# Fitting a helical minibinder to a SiaC family protein

How can a small protein cover a greasy patch while satisfying the charged and polar groups around it? That was the problem at this site on a SiaC family regulatory phosphoprotein domain-containing protein from Bacteroidota. Burying nonpolar side chains is generally favorable, but taking water away from a charge is costly unless a partner replaces it.

The target sequence, possibly a single domain of the protein: MEAYRFNKTKTTPHISFDPATGIFEIKGESRPENVRTFFEPILLWIEDFFNHVKTNGINNINPIILTIQLGYFNSSSAKFIFDYILKMKHIKELGLSVTIIWVHDEGDDDMKLAGMDLSEMIEINFEFQEVRGK

The starting minibinder, 73 residues long: SPAPKQALMFLLRLTRDLVRAARQGKITEAQGKAMLVEGFRRHLRENGLPERDYIEDGQNIGAITETLLKAAQ

A model of the two together, with the target as the first chain:
Amino acid sequence: MEAYRFNKTKTTPHISFDPATGIFEIKGESRPENVRTFFEPILLWIEDFFNHVKTNGINNINPIILTIQLGYFNSSSAKFIFDYILKMKHIKELGLSVTIIWVHDEGDDDMKLAGMDLSEMIEINFEFQEVRGK
Amino acid sequence: SPAPKQALMFLLRLTRDLVRAARQGKITEAQGKAMLVEGFRRHLRENGLPERDYIEDGQNIGAITETLLKAAQ
């Protein structure tokens, strides 16, 4: 299955989902001018990946490490981030190894709490990492 | 925090509290959605944030609350 890539902009994160390596990344900030236009292809892609895993089984599909490192996301993005992580939980339920790493800046208690709240509400464990703040 | 980040954090914390309450059987999923939308509207009003810029987000997050509760069953 081909990778999905989107270059970071001032208002949208870098996206890289690569099944050939199992390295999935969402990094930057998320405050898109048109939130549906930005996220709809991302959600369609992860739905296609779910169907790919379901159809082909897990034996030839790499373990997934999803890194989410958002310095900020707005409330309009929150729904789509929920939906993406929920789909990742459903992929894990098919038996594929999925690790979610939530990365936040040192001293950014708000972003740490956001990750903790998402993890609890979706009922999927995150690994938490701290990076030096700006 | 800037006001948009504060609105996000309020929305997420309120959603988490309502999901907990619904999972404990204290409210229904439909009650949780309604309470989220009204609670977010009140927060926006009390903090002088324009409702039209944020209200769709509260409704979308309310719908997620229902989805999460149904998927957990």

The binder met the target with its first and third helices. Below, residues numbered 71 or higher belong to the target, and the rest to the binder. All structures and binding outcomes were computed predictions, and none came from an assay.

## 1. Arginine 16 to aspartate

Binder Arg16, in the first helix, formed a salt bridge with target Asp117 and lay against Glu120 and Met121. Aspartate was predicted to destabilize the complex greatly and was discarded. No reliable pose emerged, plausibly because a negative charge now faced two acidic residues.

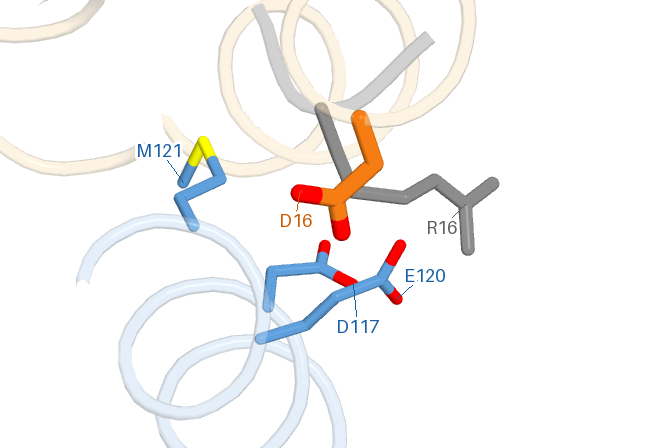
Arginine 16 to aspartate, overlaid on the earlier pose, with the old side chain gray, the new one orange and target Asp117, Glu120 and Met121 blue. The close-ups each come from a single predicted structure, whose polar contacts are dashed; the text follows the consensus of the predictions, so the two can differ.

## 2. Leucine 8 to tyrosine and isoleucine 61 to threonine

Leu8, in the first helix, touched target Phe73, while Ile61, in the third, had no steady partner. The pair was predicted to destabilize the complex and was dropped. Tyr8 met Tyr72, Asn74 and Ser75 instead, Thr61 grazed Ser75, and binder Leu12 lost Phe82. Poorer nonpolar packing may explain this, though neither substitution was tested alone.

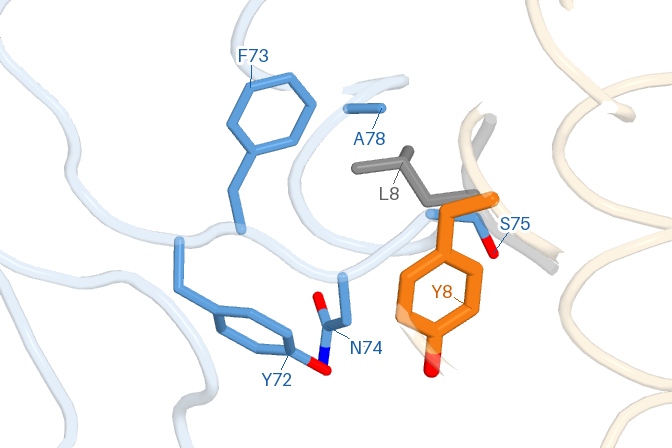
Leucine 8 to tyrosine, near target Tyr72, Phe73, Asn74 and Ser75.

## 3. Arginine 16 to glutamine and valine 19 to leucine

Arg16 paired with target Asp117, and Val19, a turn along, brushed Met121. A large predicted destabilization left the starting design in place. The variant could not be positioned confidently. Losing a positive charge beside the target's acids was a likely cause, although the bigger leucine may have contributed.

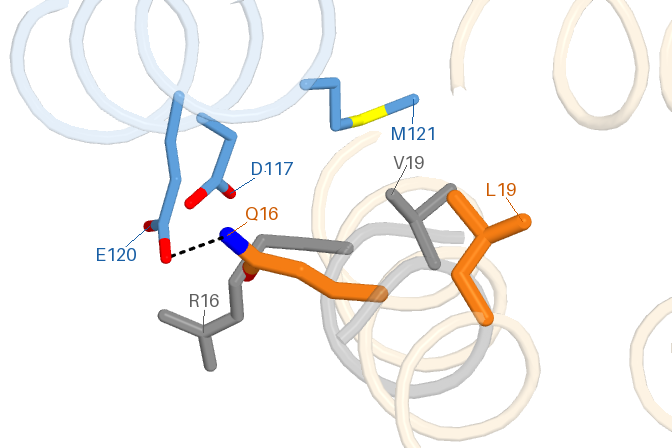
Arginine 16 to glutamine and valine 19 to leucine, near target Asp117, Glu120 and Met121.

## 4. Leucine 8 to methionine and alanine 63 to glutamate

Leu8 rested on target Phe73, and Ala63, in the third helix, made no lasting contact. Together the substitutions were predicted to stabilize the complex, and both were carried forward. Met8 kept Phe73 and added Asn74 and Ser75, while Glu63 formed a salt bridge with Lys79, although binder Leu12 lost Phe82. Flexible methionine may have followed the surface better, the new charge pair may have helped, or both.

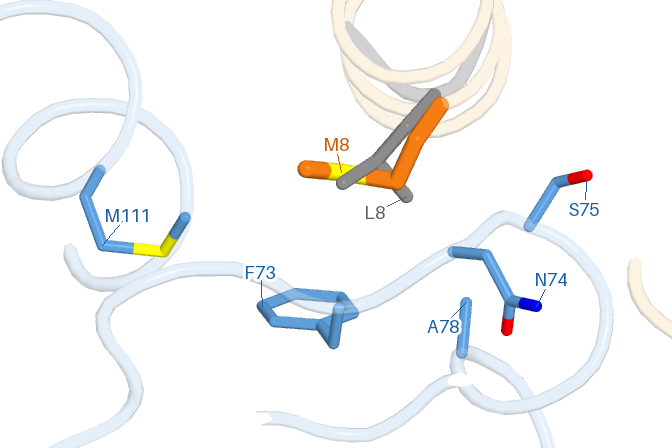
Leucine 8 to methionine, beside target Phe73, Asn74 and Ser75.

## 5. Leucine 12 to phenylalanine and arginine 20 to glutamine

In the first helix, Leu12 now touched target Phe73 and Ala114, and Arg20 formed a salt bridge with Glu120. This combination was predicted to destabilize the complex severely and was rejected. Without a dependable pose, the cost of fitting a larger ring could not be separated from that of removing a charge.

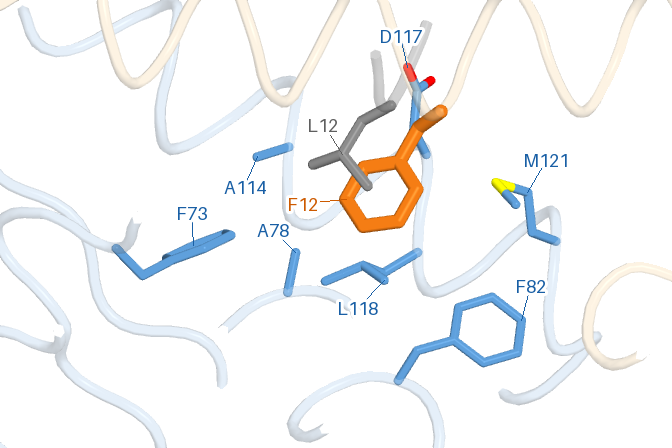
Leucine 12 to phenylalanine, among target Phe73, Ala78, Phe82, Ala114, Leu118 and Met121.

## 6. Isoleucine 61 to phenylalanine

In the best design so far, Ile61 lay against target Ala78 and Lys79. Phenylalanine was predicted to stabilize the complex greatly and was kept. Its ring covered Ser75 and Ala78, while binder Leu12 exchanged Phe73 for Asp117, Leu118 and Met121, and binder Asp57 lost its packing against Ser76. The small target side chains probably left room for a broad ring, which may also have reseated the first helix.

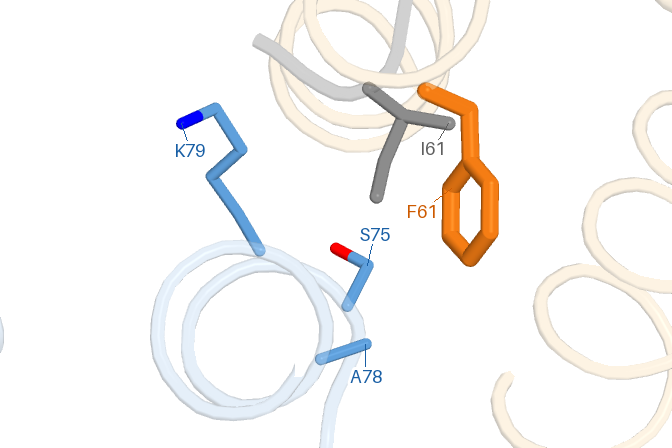
Isoleucine 61 to phenylalanine, with target Ser75, Ala78 and Lys79.

## 7. Threonine 15 to tyrosine

Thr15, in the first helix, sat against target Met121. Tyrosine brought a large predicted destabilization and was set aside. It still touched Met121, but binder Leu12 lost Leu118, Arg16 lost a salt bridge to Glu120, and Asn60 lost Lys79. The bulky ring may have wedged the surfaces apart.

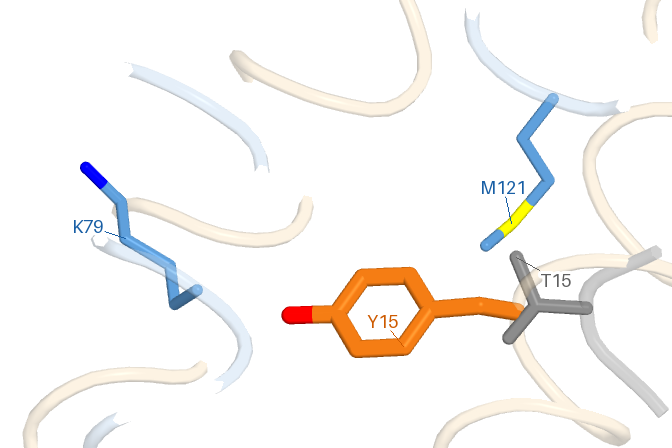
Threonine 15 to tyrosine, near target Lys79 and Met121.

## 8. Lysine 5 to tyrosine and glutamate 56 to serine

Lys5, early in the first helix, contacted target Tyr72 and Asp110, whereas Glu56, in the third, had no regular partner. The complex was predicted to be far less stable, so neither substitution survived. No trustworthy pose was found. Removing a positive charge near Asp108 and Asp110 was a plausible but unproven cause.

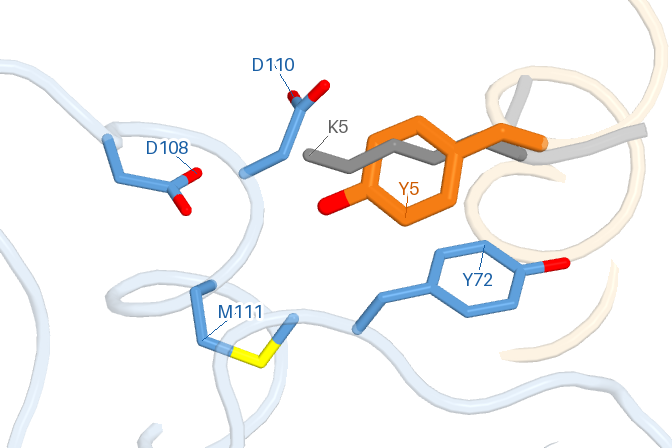
Lysine 5 to tyrosine, overlaid on the earlier pose, with target Tyr72, Asp108, Asp110 and Met111.

## 9. Proline 4 to arginine

Pro4, near the start of the first helix, made no steady contact with the target. Arginine left predicted stability essentially unchanged and was not adopted. It found no partner either, suggesting that extra positive charge did little away from the interface.

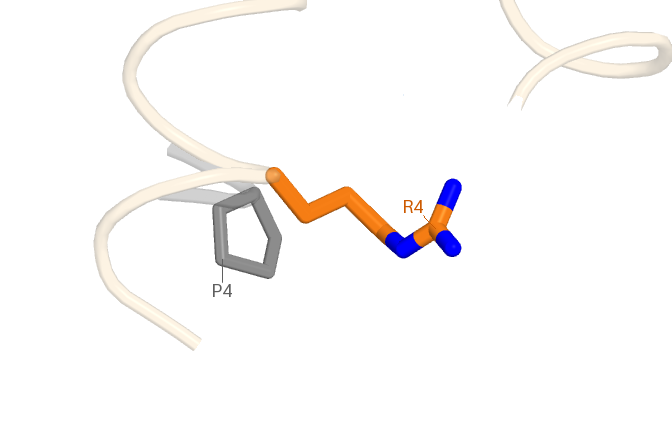
Proline 4 to arginine, with no target residue near enough to draw.

## 10. Arginine 23 to leucine and phenylalanine 61 to tyrosine

Arg23, late in the first helix, hydrogen-bonded to the backbone of target Glu120 and Met121 and formed a salt bridge with Glu123. Phe61 covered Ser75 and Ala78. The substitutions were predicted to destabilize the complex strongly and were discarded. Leu23 made no steady contact. Tyr61 kept the ring's partners, but binder Met8 lost Phe73 and Asn60 lost Lys79. Losing the arginine's polar network probably hurt, and the added hydroxyl may have too.

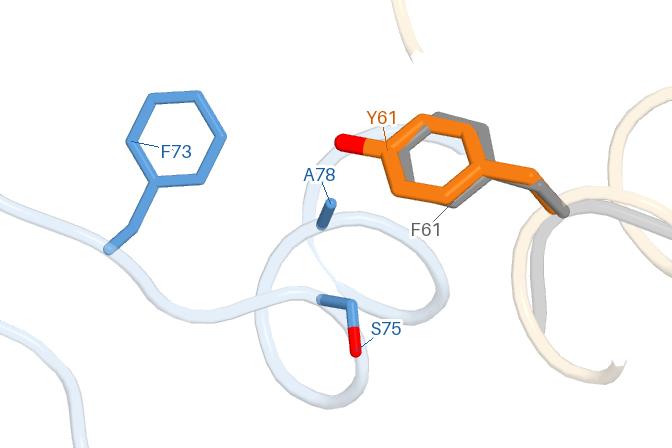
Phenylalanine 61 to tyrosine, beside target Phe73, Ser75 and Ala78.

## 11. Leucine 12 to asparagine and asparagine 60 to glutamine

Leu12 nestled among target Ala114, Asp117, Leu118 and Met121, while Asn60, in the third helix, touched Ser75 and Lys79. Predicted stability fell sharply, and the best design so far stood. The pose was uncertain, but burying a polar amide in largely nonpolar surroundings was probably costly. The glutamine's share remained unknown.

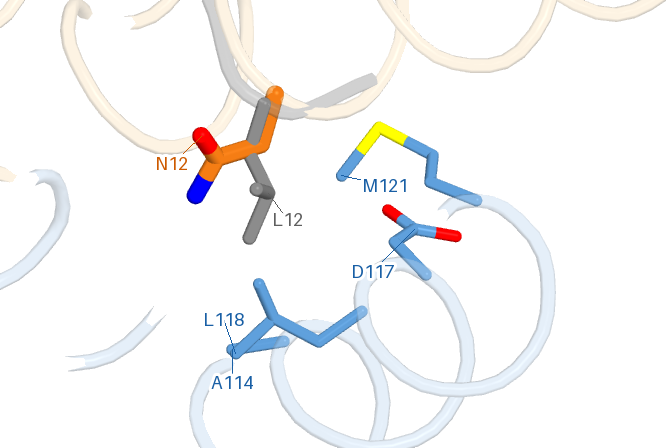
Leucine 12 to asparagine, overlaid on the earlier pose, with target Ala114, Asp117, Leu118 and Met121.

## 12. Arginine 23 to methionine and glutamate 56 to lysine

Arg23 held target Glu123 and the nearby backbone, while Glu56 had no steady contact. These substitutions were predicted to destabilize the complex and were not kept. Met23 still touched Glu123, and Lys56 found no partner. The likely weakness was that methionine offered length without arginine's charge or hydrogen-bond donors.

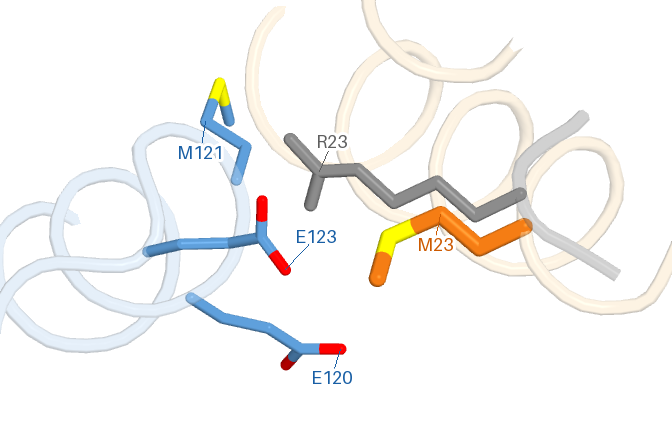
Arginine 23 to methionine, near target Glu120, Met121 and Glu123.

## 13. Leucine 12 to phenylalanine and glycine 62 to phenylalanine

Leu12 contacted target Ala114, Asp117, Leu118 and Met121, and Gly62, in the third helix, lacked a target partner. The pair was predicted to stabilize the complex and joined the best design so far. Phe12 spanned Phe73, Ala78, Ala114, Leu118 and Met121, although binder Arg16 lost its salt bridge to Glu120. Phe62 made no steady contact.

Fuller nonpolar packing was the likely benefit, but replacing glycine could also have steadied the helix. The contrast with step 5 may have reflected the retained Arg20, or the presence of Phe61 or Phe62.

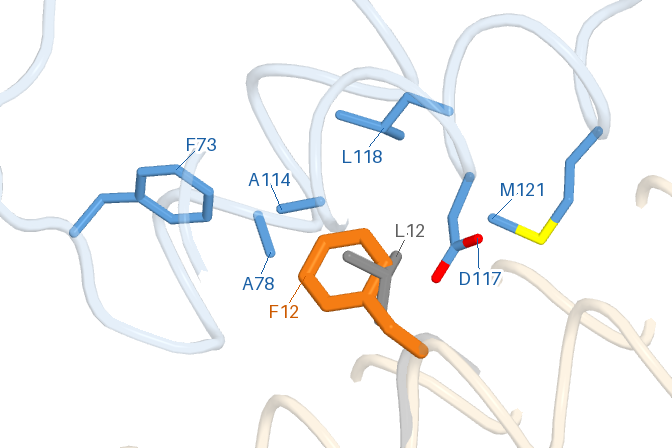
Leucine 12 to phenylalanine, among target Phe73, Ala78, Ala114, Leu118 and Met121.

## 14. Glutamate 56 to arginine and phenylalanine 61 to tyrosine

Glu56 now skimmed target Ser75, and Phe61 lay over Ser75 and Ala78. A large destabilization was predicted, and both substitutions were dropped. Arg56 had no steady partner, and Tyr61 kept the ring's contacts, but binder Met8 lost Asn74 and Ser75. The hydroxyl may have disturbed neighboring packing, though the charge reversal could not be excluded.

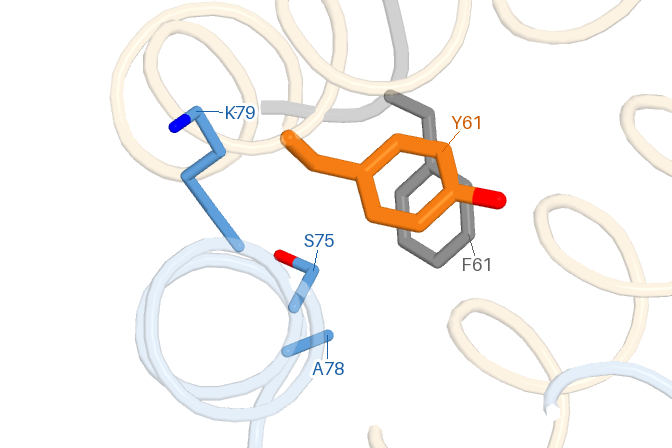
Phenylalanine 61 to tyrosine, with target Ser75, Ala78 and Lys79.

## 15. Phenylalanine 61 to leucine

Phe61 again started against target Ser75 and Ala78. Leucine alone was predicted to destabilize the complex greatly, so phenylalanine stayed. Leu61 scarcely reached Ser75, and binder Phe12 lost Phe73 and Ala78. Hydrophobicity was apparently insufficient without the ring's size and shape, which seemed to support the packing of both helices.

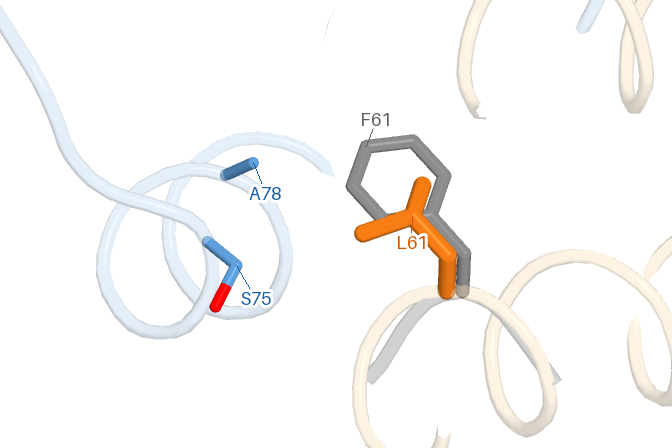
Phenylalanine 61 to leucine, beside target Ser75 and Ala78.

## 16. Arginine 16 to phenylalanine and phenylalanine 61 to tyrosine

Arg16 lay along target Asp117, Glu120 and Met121, and Phe61 against Ser75 and Ala78. The variant was predicted to form a much less stable complex and was rejected. Phe16 touched Asp117, Leu118 and Met121, while Tyr61 retained the ring's partners. Contacts shifted along the first helix: Lys5 traded Asp110 for Gly71 and Tyr72, Arg20 paired with Asp117, Met8 lost Phe73, and Met9 lost Ala114. An uncharged ring probably suited the acidic surroundings poorly, though tyrosine may have shared the blame.

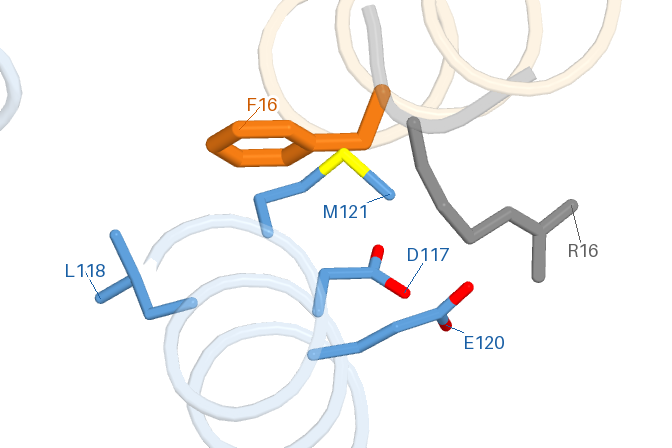
Arginine 16 to phenylalanine, near target Asp117, Leu118, Glu120 and Met121.

## 17. Methionine 8 to alanine and asparagine 60 to glutamine

Met8 stretched across target Phe73, Asn74 and Ser75, while Asn60 hydrogen-bonded to Ser75 and touched Lys79. Replacing both was predicted to destabilize the complex markedly, so the earlier residues remained. Ala8 only brushed Ser75, and Gln60 met Ser76 and Lys79 without that hydrogen bond. Binder Met9 gained Phe73 and Arg16 regained its Glu120 salt bridge, apparently too little to offset these losses.

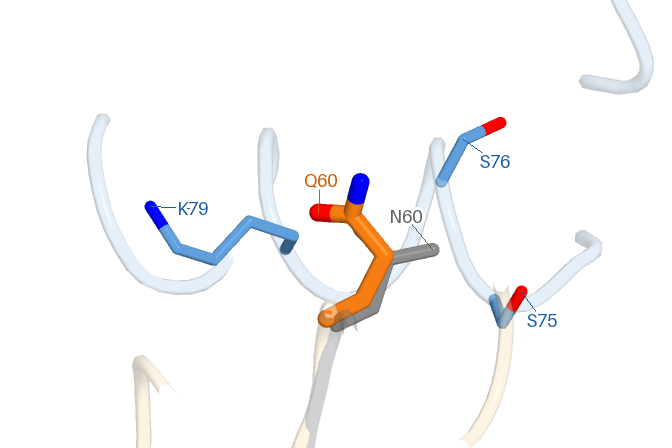
Asparagine 60 to glutamine, with target Ser75, Ser76 and Lys79.

## 18. Glutamate 63 to aspartate

Glu63 formed a salt bridge with target Lys79. Shortening it had little effect on predicted stability, and glutamate was retained. Asp63 touched Lys79 without the bridge, suggesting that this particular pairing contributed little.

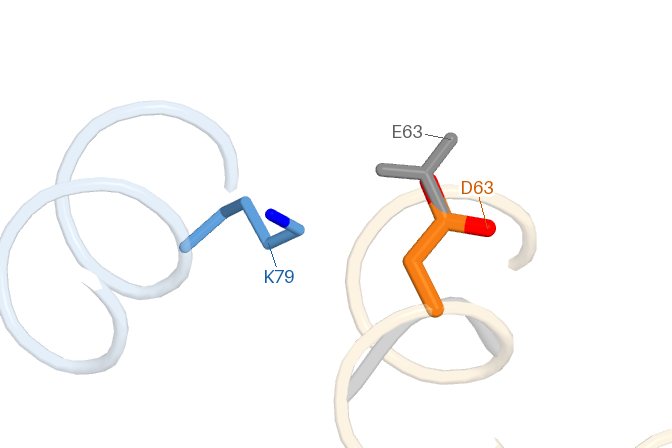
Glutamate 63 to aspartate, beside target Lys79.

## The resulting design

The best design overall came from step 13: SPAPKQAMMFLFRLTRDLVRAARQGKITEAQGKAMLVEGFRRHLRENGLPERDYIEDGQNFFEITETLLKAAQ

It differed from the start by Met8, Phe12, Phe61, Phe62 and Glu63. Together these were predicted to stabilize the complex greatly, and the interface was modelled with confidence.

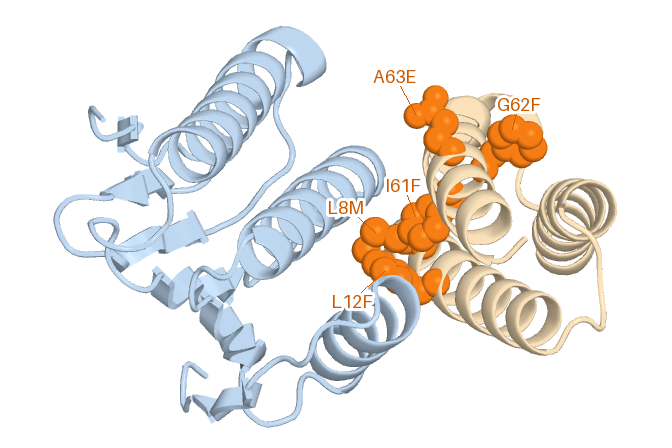
The whole final complex, with the target pale blue, the binder pale orange and the substituted side chains as orange spheres.

## What this target wanted from a binder

The predictions favored a well-filled nonpolar center. Phenylalanine at binder position 61, over target Ser75 and Ala78, had the clearest support, outperforming isoleucine and leucine in single substitutions. Phe12, reaching from target Phe73 to Met121, and flexible Met8, along Phe73 to Ser75, were also favored, although each arrived with another substitution.

Around that center, the predictions favored positive side chains facing the target's acids: Lys5 by Asp108 and Asp110, Arg16 and Arg20 by Asp117 and Glu120, and Arg23 at Glu123 and the adjacent backbone. Only Arg16 was tested alone. Binder Arg13 also paired with Asp117 but was never varied. On the third helix, short polar Asp57 and Asn60 hydrogen-bonded to Ser75, the untested Ile64 and Leu68 covered Phe82, and either acid served at position 63.

The predictions argued against an acid at position 16, a bulky tyrosine at 15 and a smaller aliphatic residue at 61. Less directly, because the evidence came from paired substitutions, they disfavored a polar residue at 12, alanine or tyrosine at 8, glutamine at 60, tyrosine at 61, and removing the positive charges that faced the acidic edge.